Student: The target is a stretch of LtrA, a group II intron-encoded protein from Bacilli. Its site is a mostly helical surface of hydrophobic and charged side chains, and the binder is an antibody Fv.

Target: MSQLLDNILSRSNMLDAYNQVRANKGSAGIDGVTIDEIDDYLRKHWRSTKELIKQRKYKPQPVLRVEIPKANGGVRQLGIPTVMDRMIQQAIVQVITRLYC

Starting binder: VH: QVQLQQSGAELVRAGSSVKMSCKASGYTFTDYNMNWVKQRPGQGLEWIGYILPSLGDSSYNEKFKGKTTLTVDRSSSTAYMQLRSLTSEDAAVYFCARQLIFDDDDYNWAFDSWGQGTTLTVSS VL: DIQMTQTTSSLSASLGDRVTISCRASQDIDKNLNWYQQKPDGTVKLLIYYASSLQSGVPSRFSGSGSGTDYSLTISNLEHEDIATYFCQQEWSSPQTFGGGTKLEIK

Co-folded model of the target and the binder:
Amino acid sequence: MSQLLDNILSRSNMLDAYNQVRANKGSAGIDGVTIDEIDDYLRKHWRSTKELIKQRKYKPQPVLRVEIPKANGGVRQLGIPTVMDRMIQQAIVQVITRLYC
Amino acid sequence: QVQLQQSGAELVRAGSSVKMSCKASGYTFTDYNMNWVKQRPGQGLEWIGYILPSLGDSSYNEKFKGKTTLTVDRSSSTAYMQLRSLTSEDAAVYFCARQLIFDDDDYNWAFDSWGQGTTLTVSS
Amino acid sequence: DIQMTQTTSSLSASLGDRVTISCRASQDIDKNLNWYQQKPDGTVKLLIYYASSLQSGVPSRFSGSGSGTDYSLTISNLEHEDIATYFCQQEWSSPQTFGGGTKLEIK
């Protein structure tokens, strides 16, 4: 278990996740942090977030719910995670994909 | 050994452009941001911006937007900085410096290796 | 932008001395402060990161301290190779900014 978490949080894996989130761009989540602000945000918050993950106390923030019109007159709901949560989700998926592919 | 080898001194006419290089060796080029720093006598050091070699994506100090363009050639592990519309205010020494985003202790976001600097002189 | 101030532009000391170089930020930067050494030939090295962490390969006679807005670099047992200009840099908020530098000379 600690080896899996170490692999997820490794420098190379987190850098790959960071690069993927920057390449995808996307809107800010509920915390209002944009892709353009990601570096300043990581400098302030990555260390504490990494510690929460290691302690199994990390919880994703709520997604920002937005509605977009459908062609037929209804709405589609989207949930936009924060940039930090997208990065962590991406890092987890990268490791899990290597294990089961 | 980590090494950032910068191109030689430049003497360039005011109003023209210049492109200088920073060749990286001794590490995985795409693992670090490449930053550029300007040093004028009496003005200290100014951060220009960085480029992320893995994506070619850049971030600039607002003061240098419009003046500078940062690019990379991943195949040669070389970063480039172009300065346009040169004036006497652009005469300086320019450094490249690498930066680690996700250091293992999570606190070393500093510029841990610097090039030797490229001196730019601007003639009228 | 965050302004970084090194009020002492030049400092003279003797071999074996203990010297302290100060750096003040215009706002709280939560220890996101680095120290660099620029030798007379122009080469630049990282000494201290995150206010007090010693970079690998840097002699232990260098130390950093501070929090909030006030930071310092201390050099114990001054040696000839310590002749240099010392710059602080904040990395709390873009654009990253540098102090004006403190030139250290040996008398």

Tutor: Nothing here is measured: the structures and all effects on binding are computed predictions. Binder residues carry HC or LC for heavy or light chain, numbered sequentially along each; unlabelled residues are the target's.

Student: HC Tyr32 grazes Arg11, HC Tyr50 hydrogen-bonds to Arg22 and Asp39, and HC Ser54 to Asn19. True or false: HC Tyr32→Arg, HC Tyr50→Ile and HC Ser54→Pro together make a weaker binder.

Tutor: True, it is predicted to be weaker, so the start remains our baseline. HC Pro54 rests against Asn19, but those hydrogen bonds vanish and HC Arg32 sits near Arg11. Lost bonds and like-charge repulsion probably both contribute.

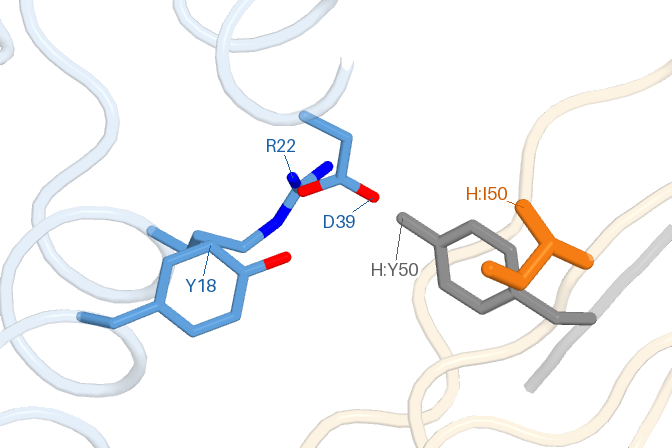
HC Tyr50→Ile, old side chain gray and new orange, with target Tyr18, Arg22 and Asp39 in blue. These views use one predicted model apiece and draw its polar contacts as dashes; the text goes by what most predictions agree on, which may be fewer bonds.

Student: HC Asp31 contacts Arg11 and Leu15, while HC Phe102 nestles among Arg11, Met14, Leu15, Tyr18, Leu42, Trp46 and Met87. Are HC Asp31→Ser, HC Tyr50→Asn and HC Phe102→His tolerated without loss of affinity?

Tutor: No, predicted affinity falls sharply. The mutant cannot be placed reliably, so its contacts are unknown. Polar histidine may suit that hydrophobic patch poorly.

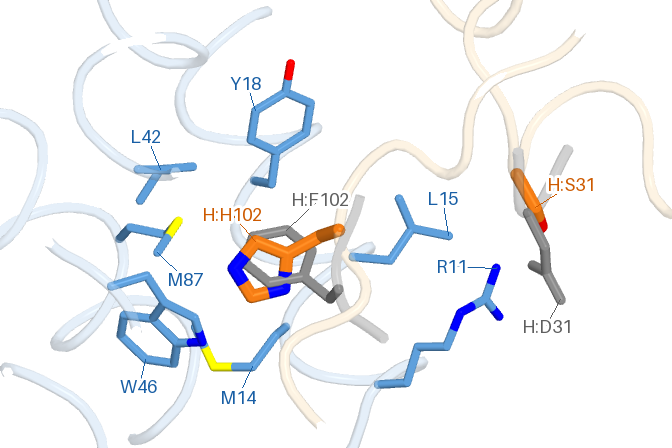
HC Phe102→His and HC Asp31→Ser beside Arg11, Leu15 and Trp46.

Student: HC Asp106 salt-bridges Lys50 and has a backbone hydrogen bond with Arg47; LC Ser94 hydrogen-bonds to Asp40. Could HC Asp106→Asn with LC Ser94→Tyr weaken the interaction?

Tutor: Yes, weakening is expected. LC Tyr94 adds hydrogen bonds to Asp39 and Arg43, but HC Asn106 finds no lasting partner, a loss that may outweigh them.

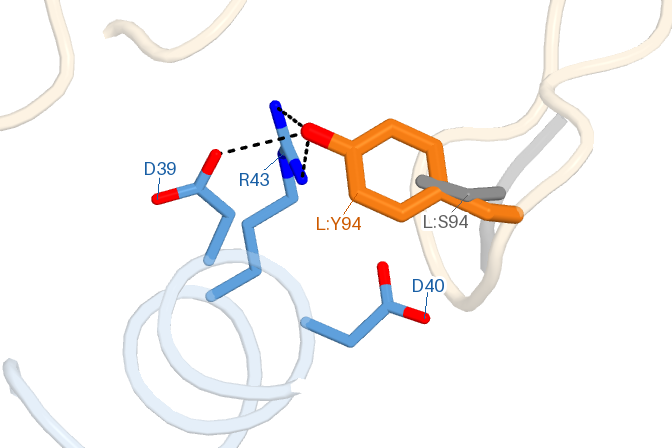
LC Ser94→Tyr with Asp39, Asp40 and Arg43.

Student: LC Glu91 only brushes Arg43. Is binding better after LC Glu91→Asp plus LC Ser94→Asn, or not?

Tutor: Not better; it is modelled as worse. LC Asp91 gains a backbone hydrogen bond with Arg43, and LC Asn94 shifts the side-chain bond from Asp40 to Asp39. These contacts don't explain the decline.

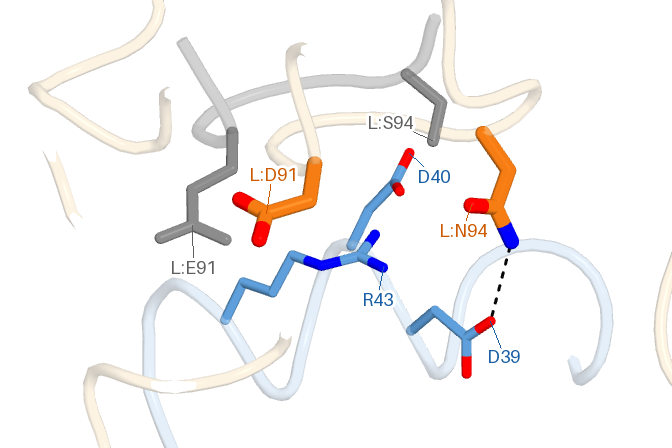
LC Ser94→Asn and LC Glu91→Asp near Asp39, Asp40 and Arg43.

Student: HC Leu52 lies against Tyr18 and Arg22. True or false: HC Leu52→Thr with HC Tyr50→Glu weakens binding.

Tutor: True, by prediction. HC Thr52 hydrogen-bonds to Arg22 and HC Glu50 pairs with Arg43, but that glutamate also approaches Asp39. Repulsion and lost packing plausibly cost more than the new bonds return.

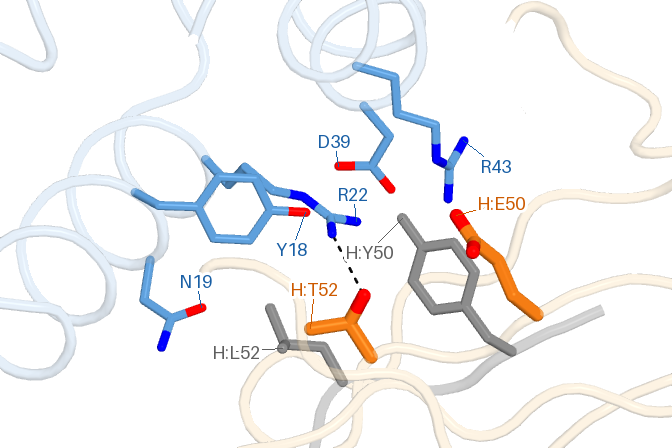
HC Tyr50→Glu and HC Leu52→Thr among Tyr18, Arg22, Asp39 and Arg43.

Student: Returning to positions that touch Arg22 and Lys50, are HC Tyr50→Ile, HC Leu52→Phe and HC Asp106→Asn tolerated?

Tutor: No, computed affinity drops. No dependable arrangement emerges, so blaming the missing hydroxyl, added bulk or lost charge would be guesswork.

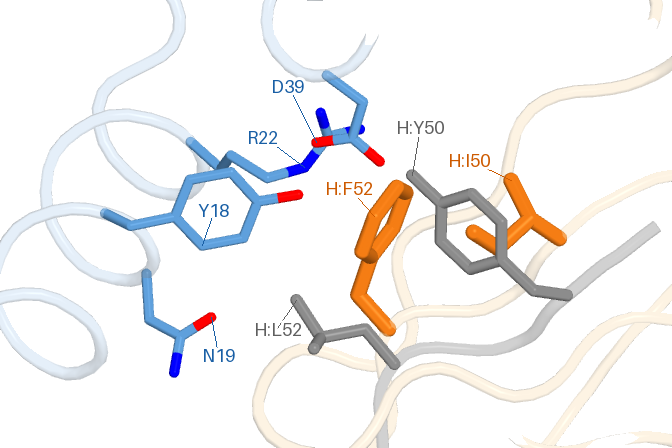
HC Leu52→Phe and HC Tyr50→Ile beside Tyr18, Arg22 and Asp39.

Student: HC Leu55 covers Asn19, Arg22 and Ala23. Could HC Leu55→Pro, with HC Phe102→Gly at the hydrophobic patch, weaken the interaction?

Tutor: Yes, the predicted loss is large, and the bound structure is uncertain. Glycine presumably leaves the patch unfilled, while proline may distort its own loop.

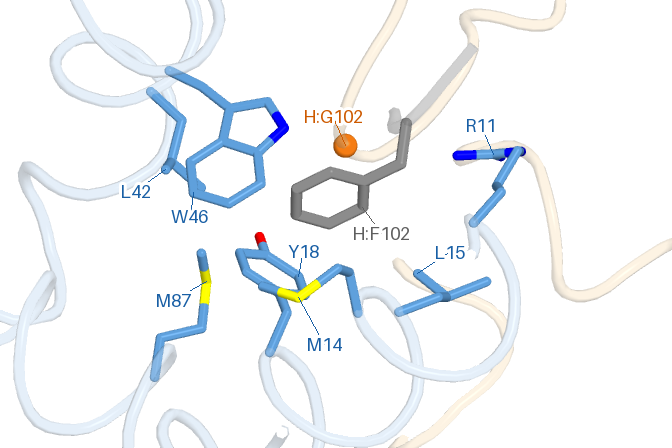
HC Phe102→Gly with Met14, Leu15, Tyr18 and Trp46.

Student: HC Asp57 salt-bridges Arg22. Is binding better after HC Leu52→Asp, HC Asp57→Glu and HC Phe102→Ile, or not?

Tutor: It is predicted to be far worse. There is no trustworthy geometry to inspect, though shrinking one hydrophobic contact while putting a charge at another could be responsible.

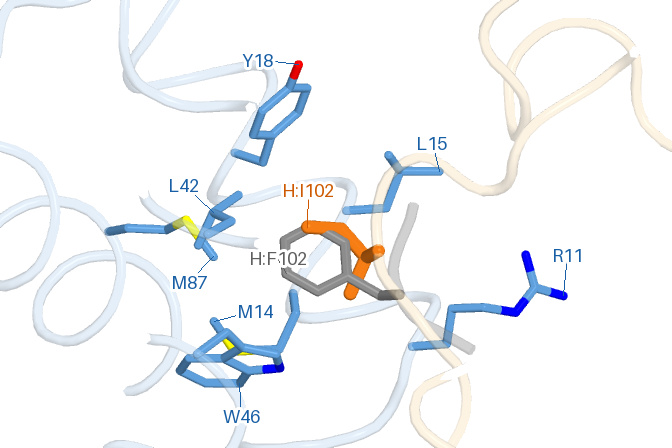
HC Phe102→Ile near Met14, Tyr18, Trp46 and Met87.

Student: HC Asp31, HC Tyr32 and HC Phe102 all border Arg11. True or false: HC Asp31→Asn, HC Tyr32→Asp and HC Phe102→Ile make a weaker binder.

Tutor: True, modelled binding weakens, despite a salt bridge from HC Asp32 to Arg11. HC Ile102 keeps part of the patch but misses Trp46 and Met87, which may contribute.

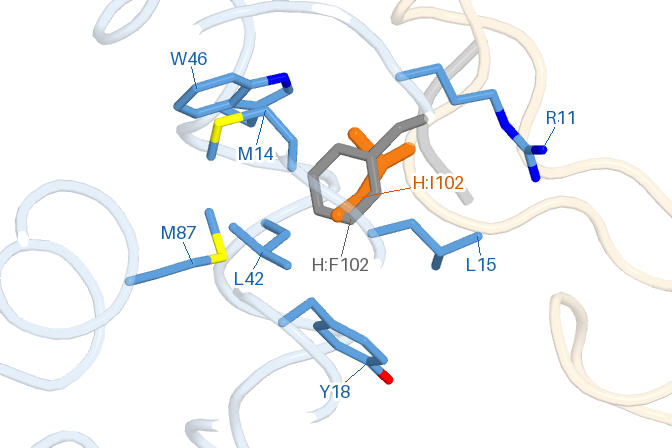
HC Phe102→Ile among Arg11, Leu15, Leu42 and Trp46.

Student: LC Ser93 skims Asp40, its neighbour's bonding partner. Are LC Ser93→Gly, LC Ser94→Lys and HC Phe102→Ile tolerated?

Tutor: Yes, predicted affinity is about unchanged, and the baseline stays. Isoleucine again covers less of the patch, LC Lys94 keeps the backbone bond with Asp40, and HC Gln99 gains a hydrogen bond to Arg43. Any cost of isoleucine seems to depend on the accompanying replacements.

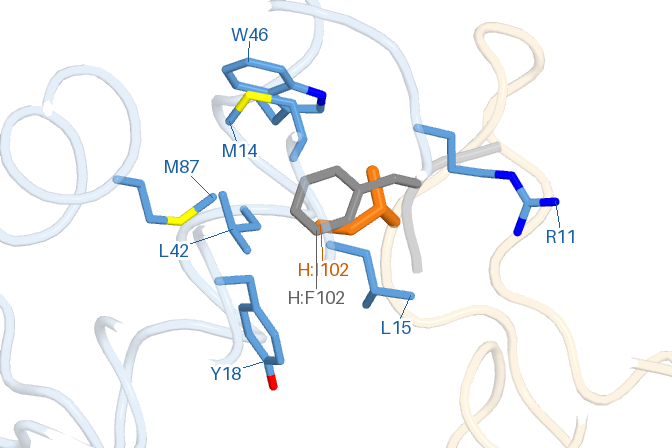
HC Phe102→Ile with Arg11, Met14, Leu15 and Tyr18.

Student: HC Asn33 has only glancing contact with Asp39, as does LC Tyr50 with Arg47. Could HC Asn33→Gly, LC Tyr50→Asn and LC Ser93→Tyr weaken the interaction?

Tutor: Yes, that is the prediction, with no well-defined complex to explain it. Perhaps lightly contacting residues still help shape the loops.

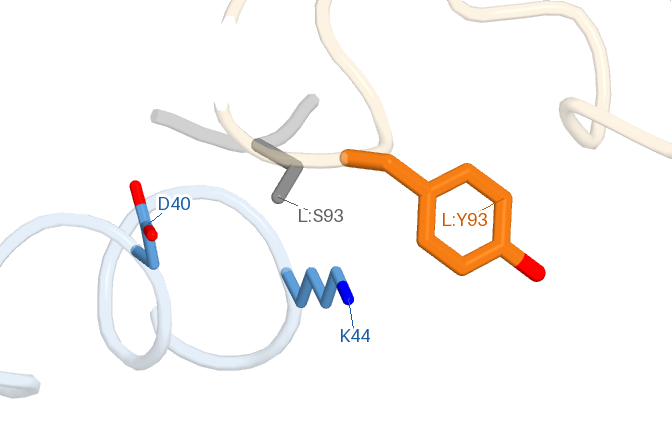
LC Ser93→Tyr beside Asp40 and Lys44.

Student: HC Tyr107 leans on Arg47, and HC Trp109 on Leu42 and Arg43. Is binding better after HC Asp106→Asn, HC Tyr107→Phe and HC Trp109→Met, or not?

Tutor: Better, yes, as computed, and this mutant becomes the baseline. HC Asn106 hydrogen-bonds to Arg47, HC Met109 makes no lasting contact, and HC Phe107 moves onto Tyr18, Asp39, Leu42 and Arg43. Dropping the hydroxyl and the bulky tryptophan may let the ring settle toward the hydrophobic patch.

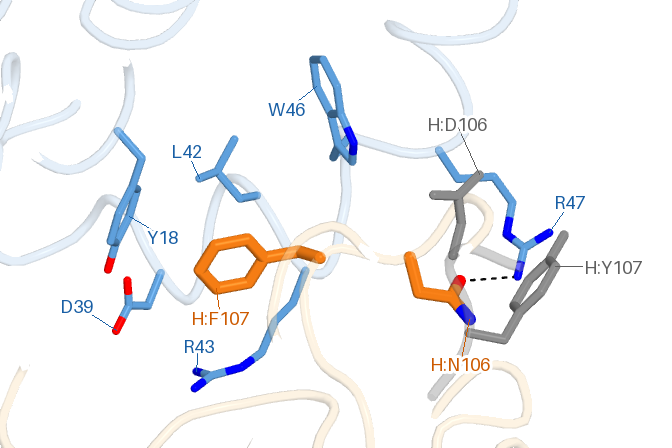
HC Tyr107→Phe and HC Asp106→Asn near Tyr18, Leu42 and Arg47, with the old binder overlaid on the new pose.

Student: Now HC Asn33 has no steady partner, HC Asp57 pairs with Arg22, and HC Leu100 touches Arg11. True or false: HC Asn33→Phe, HC Asp57→Glu and HC Leu100→Glu weaken binding.

Tutor: False, predicted binding strengthens, and all three join the baseline. HC Glu57 reaches both Arg22 and Lys25, HC Glu100 salt-bridges Arg11, and HC Phe33 grazes Tyr18 and Asp39. Better charge pairing is a plausible reason, though no replacement is isolated.

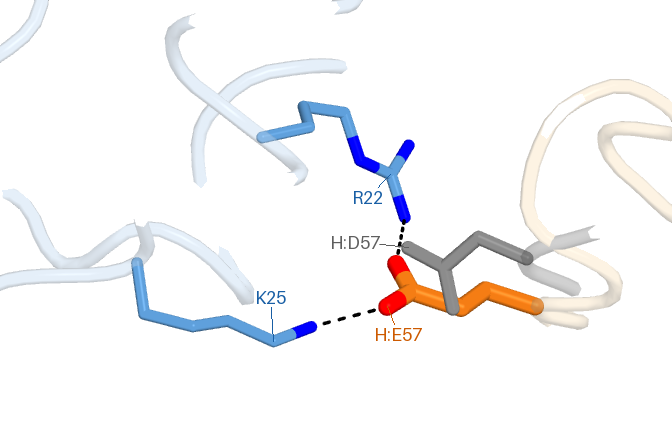
HC Asp57→Glu with Arg22 and Lys25.

Student: HC Glu100 holds that salt bridge, and HC Phe102 contacts Arg11, Met14, Leu15, Tyr18, Trp46 and Met87. Are HC Glu100→Ala and HC Phe102→Tyr tolerated?

Tutor: Yes, and predicted affinity even improves, so both enter the baseline. HC Ala100 lets go of Arg11, but HC Tyr102 hydrogen-bonds to the backbone of Leu9, and HC Phe107 shifts onto Met14 and Met87. The hydroxyl probably anchors one ring while the other fills more of the patch.

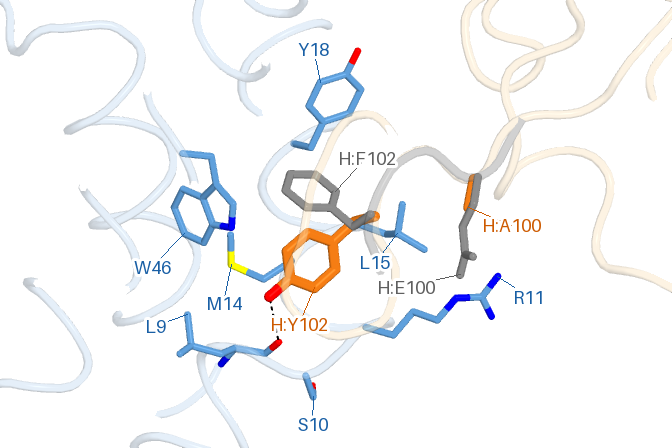
HC Phe102→Tyr and HC Glu100→Ala beside Leu9, Arg11, Met14 and Trp46.

Student: HC Leu52 still meets Tyr18 and Arg22, HC Ser54 bonds to Asn19, and LC Glu91 brushes Arg43. Could HC Leu52→Asn, HC Ser54→Leu and LC Glu91→Asp weaken the interaction?

Tutor: Unlikely; it is expected to stay similar, and the baseline is kept. HC Asn52 now hydrogen-bonds to Asn19 while HC Leu54 lies against it, so the exchanged polar and packing roles may balance. LC Asp91 stays marginal.

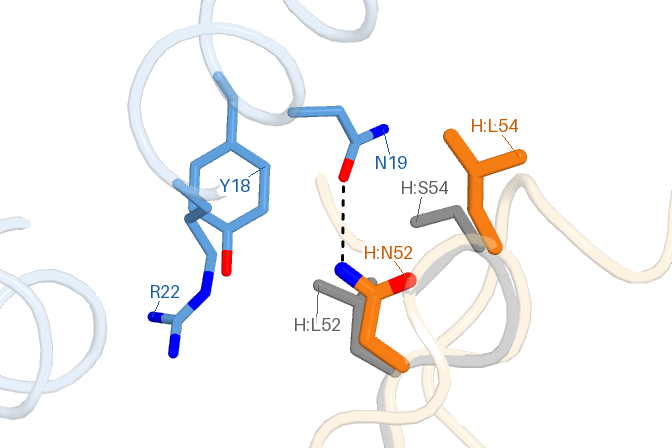
HC Leu52→Asn and HC Ser54→Leu near Tyr18, Asn19 and Arg22.

Student: With HC Tyr102 bonded to Leu9 and Arg11, is binding better after HC Tyr102→Phe plus LC Glu91→Asp, or not?

Tutor: Not better; it is predicted to be worse. HC Phe102 stays on the patch but loses both bonds, while LC Asp91 gains a backbone bond with Arg43. That suggests the hydroxyl matters, although the LC replacement may share the blame.

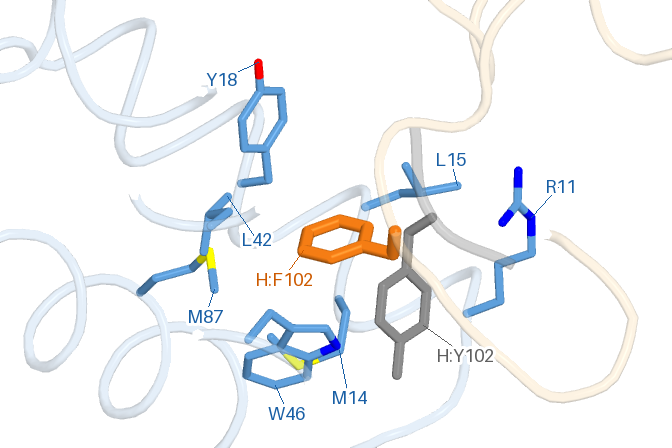
HC Tyr102→Phe among Arg11, Met14, Tyr18 and Trp46.

Student: Which design is best overall?

Tutor: The standing baseline, predicted to bind far better than the start. It carries HC Asn33→Phe, HC Asp57→Glu, HC Leu100→Ala, HC Phe102→Tyr, HC Asp106→Asn, HC Tyr107→Phe and HC Trp109→Met.

Its sequence: VH: QVQLQQSGAELVRAGSSVKMSCKASGYTFTDYFMNWVKQRPGQGLEWIGYILPSLGESSYNEKFKGKTTLTVDRSSSTAYMQLRSLTSEDAAVYFCARQAIYDDDNFNMAFDSWGQGTTLTVSS VL: DIQMTQTTSSLSASLGDRVTISCRASQDIDKNLNWYQQKPDGTVKLLIYYASSLQSGVPSRFSGSGSGTDYSLTISNLEHEDIATYFCQQEWSSPQTFGGGTKLEIK

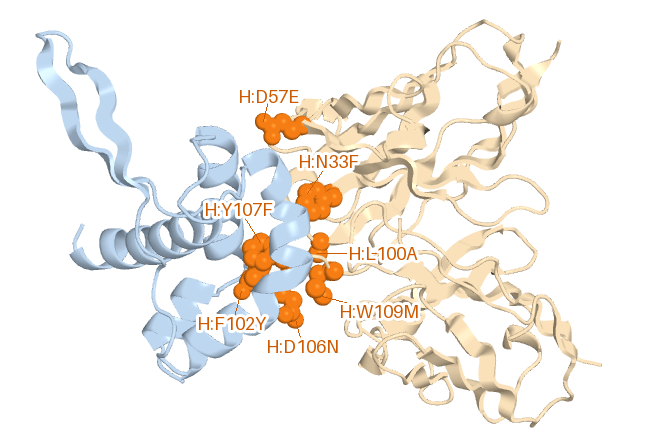
The final complex, target pale blue and binder pale orange, with side chains that differ from the start as orange spheres.

Student: What does this target want from a binder?

Tutor: The predictions favor two aromatic rings on the patch around Met14, Leu15, Tyr18 and Trp46: tyrosine at HC 102, bonding to the Leu9 backbone, and phenylalanine at HC 107, with HC Ile101 alongside. Around them they favor matched polar partners: HC Glu57 for Arg22 and Lys25, HC Asp31 for Arg11, HC Tyr50 for Asp39, HC Asp105 for Lys54, and HC Asn106 for Arg47 and Lys50. Salt bridges from HC 100 and HC 106 appear dispensable.

Because the replacements come in groups, the warnings are inferences. Avoid glycine or histidine at HC 102, giving up HC Tyr50, and placing like charges beside Arg11 or Asp39.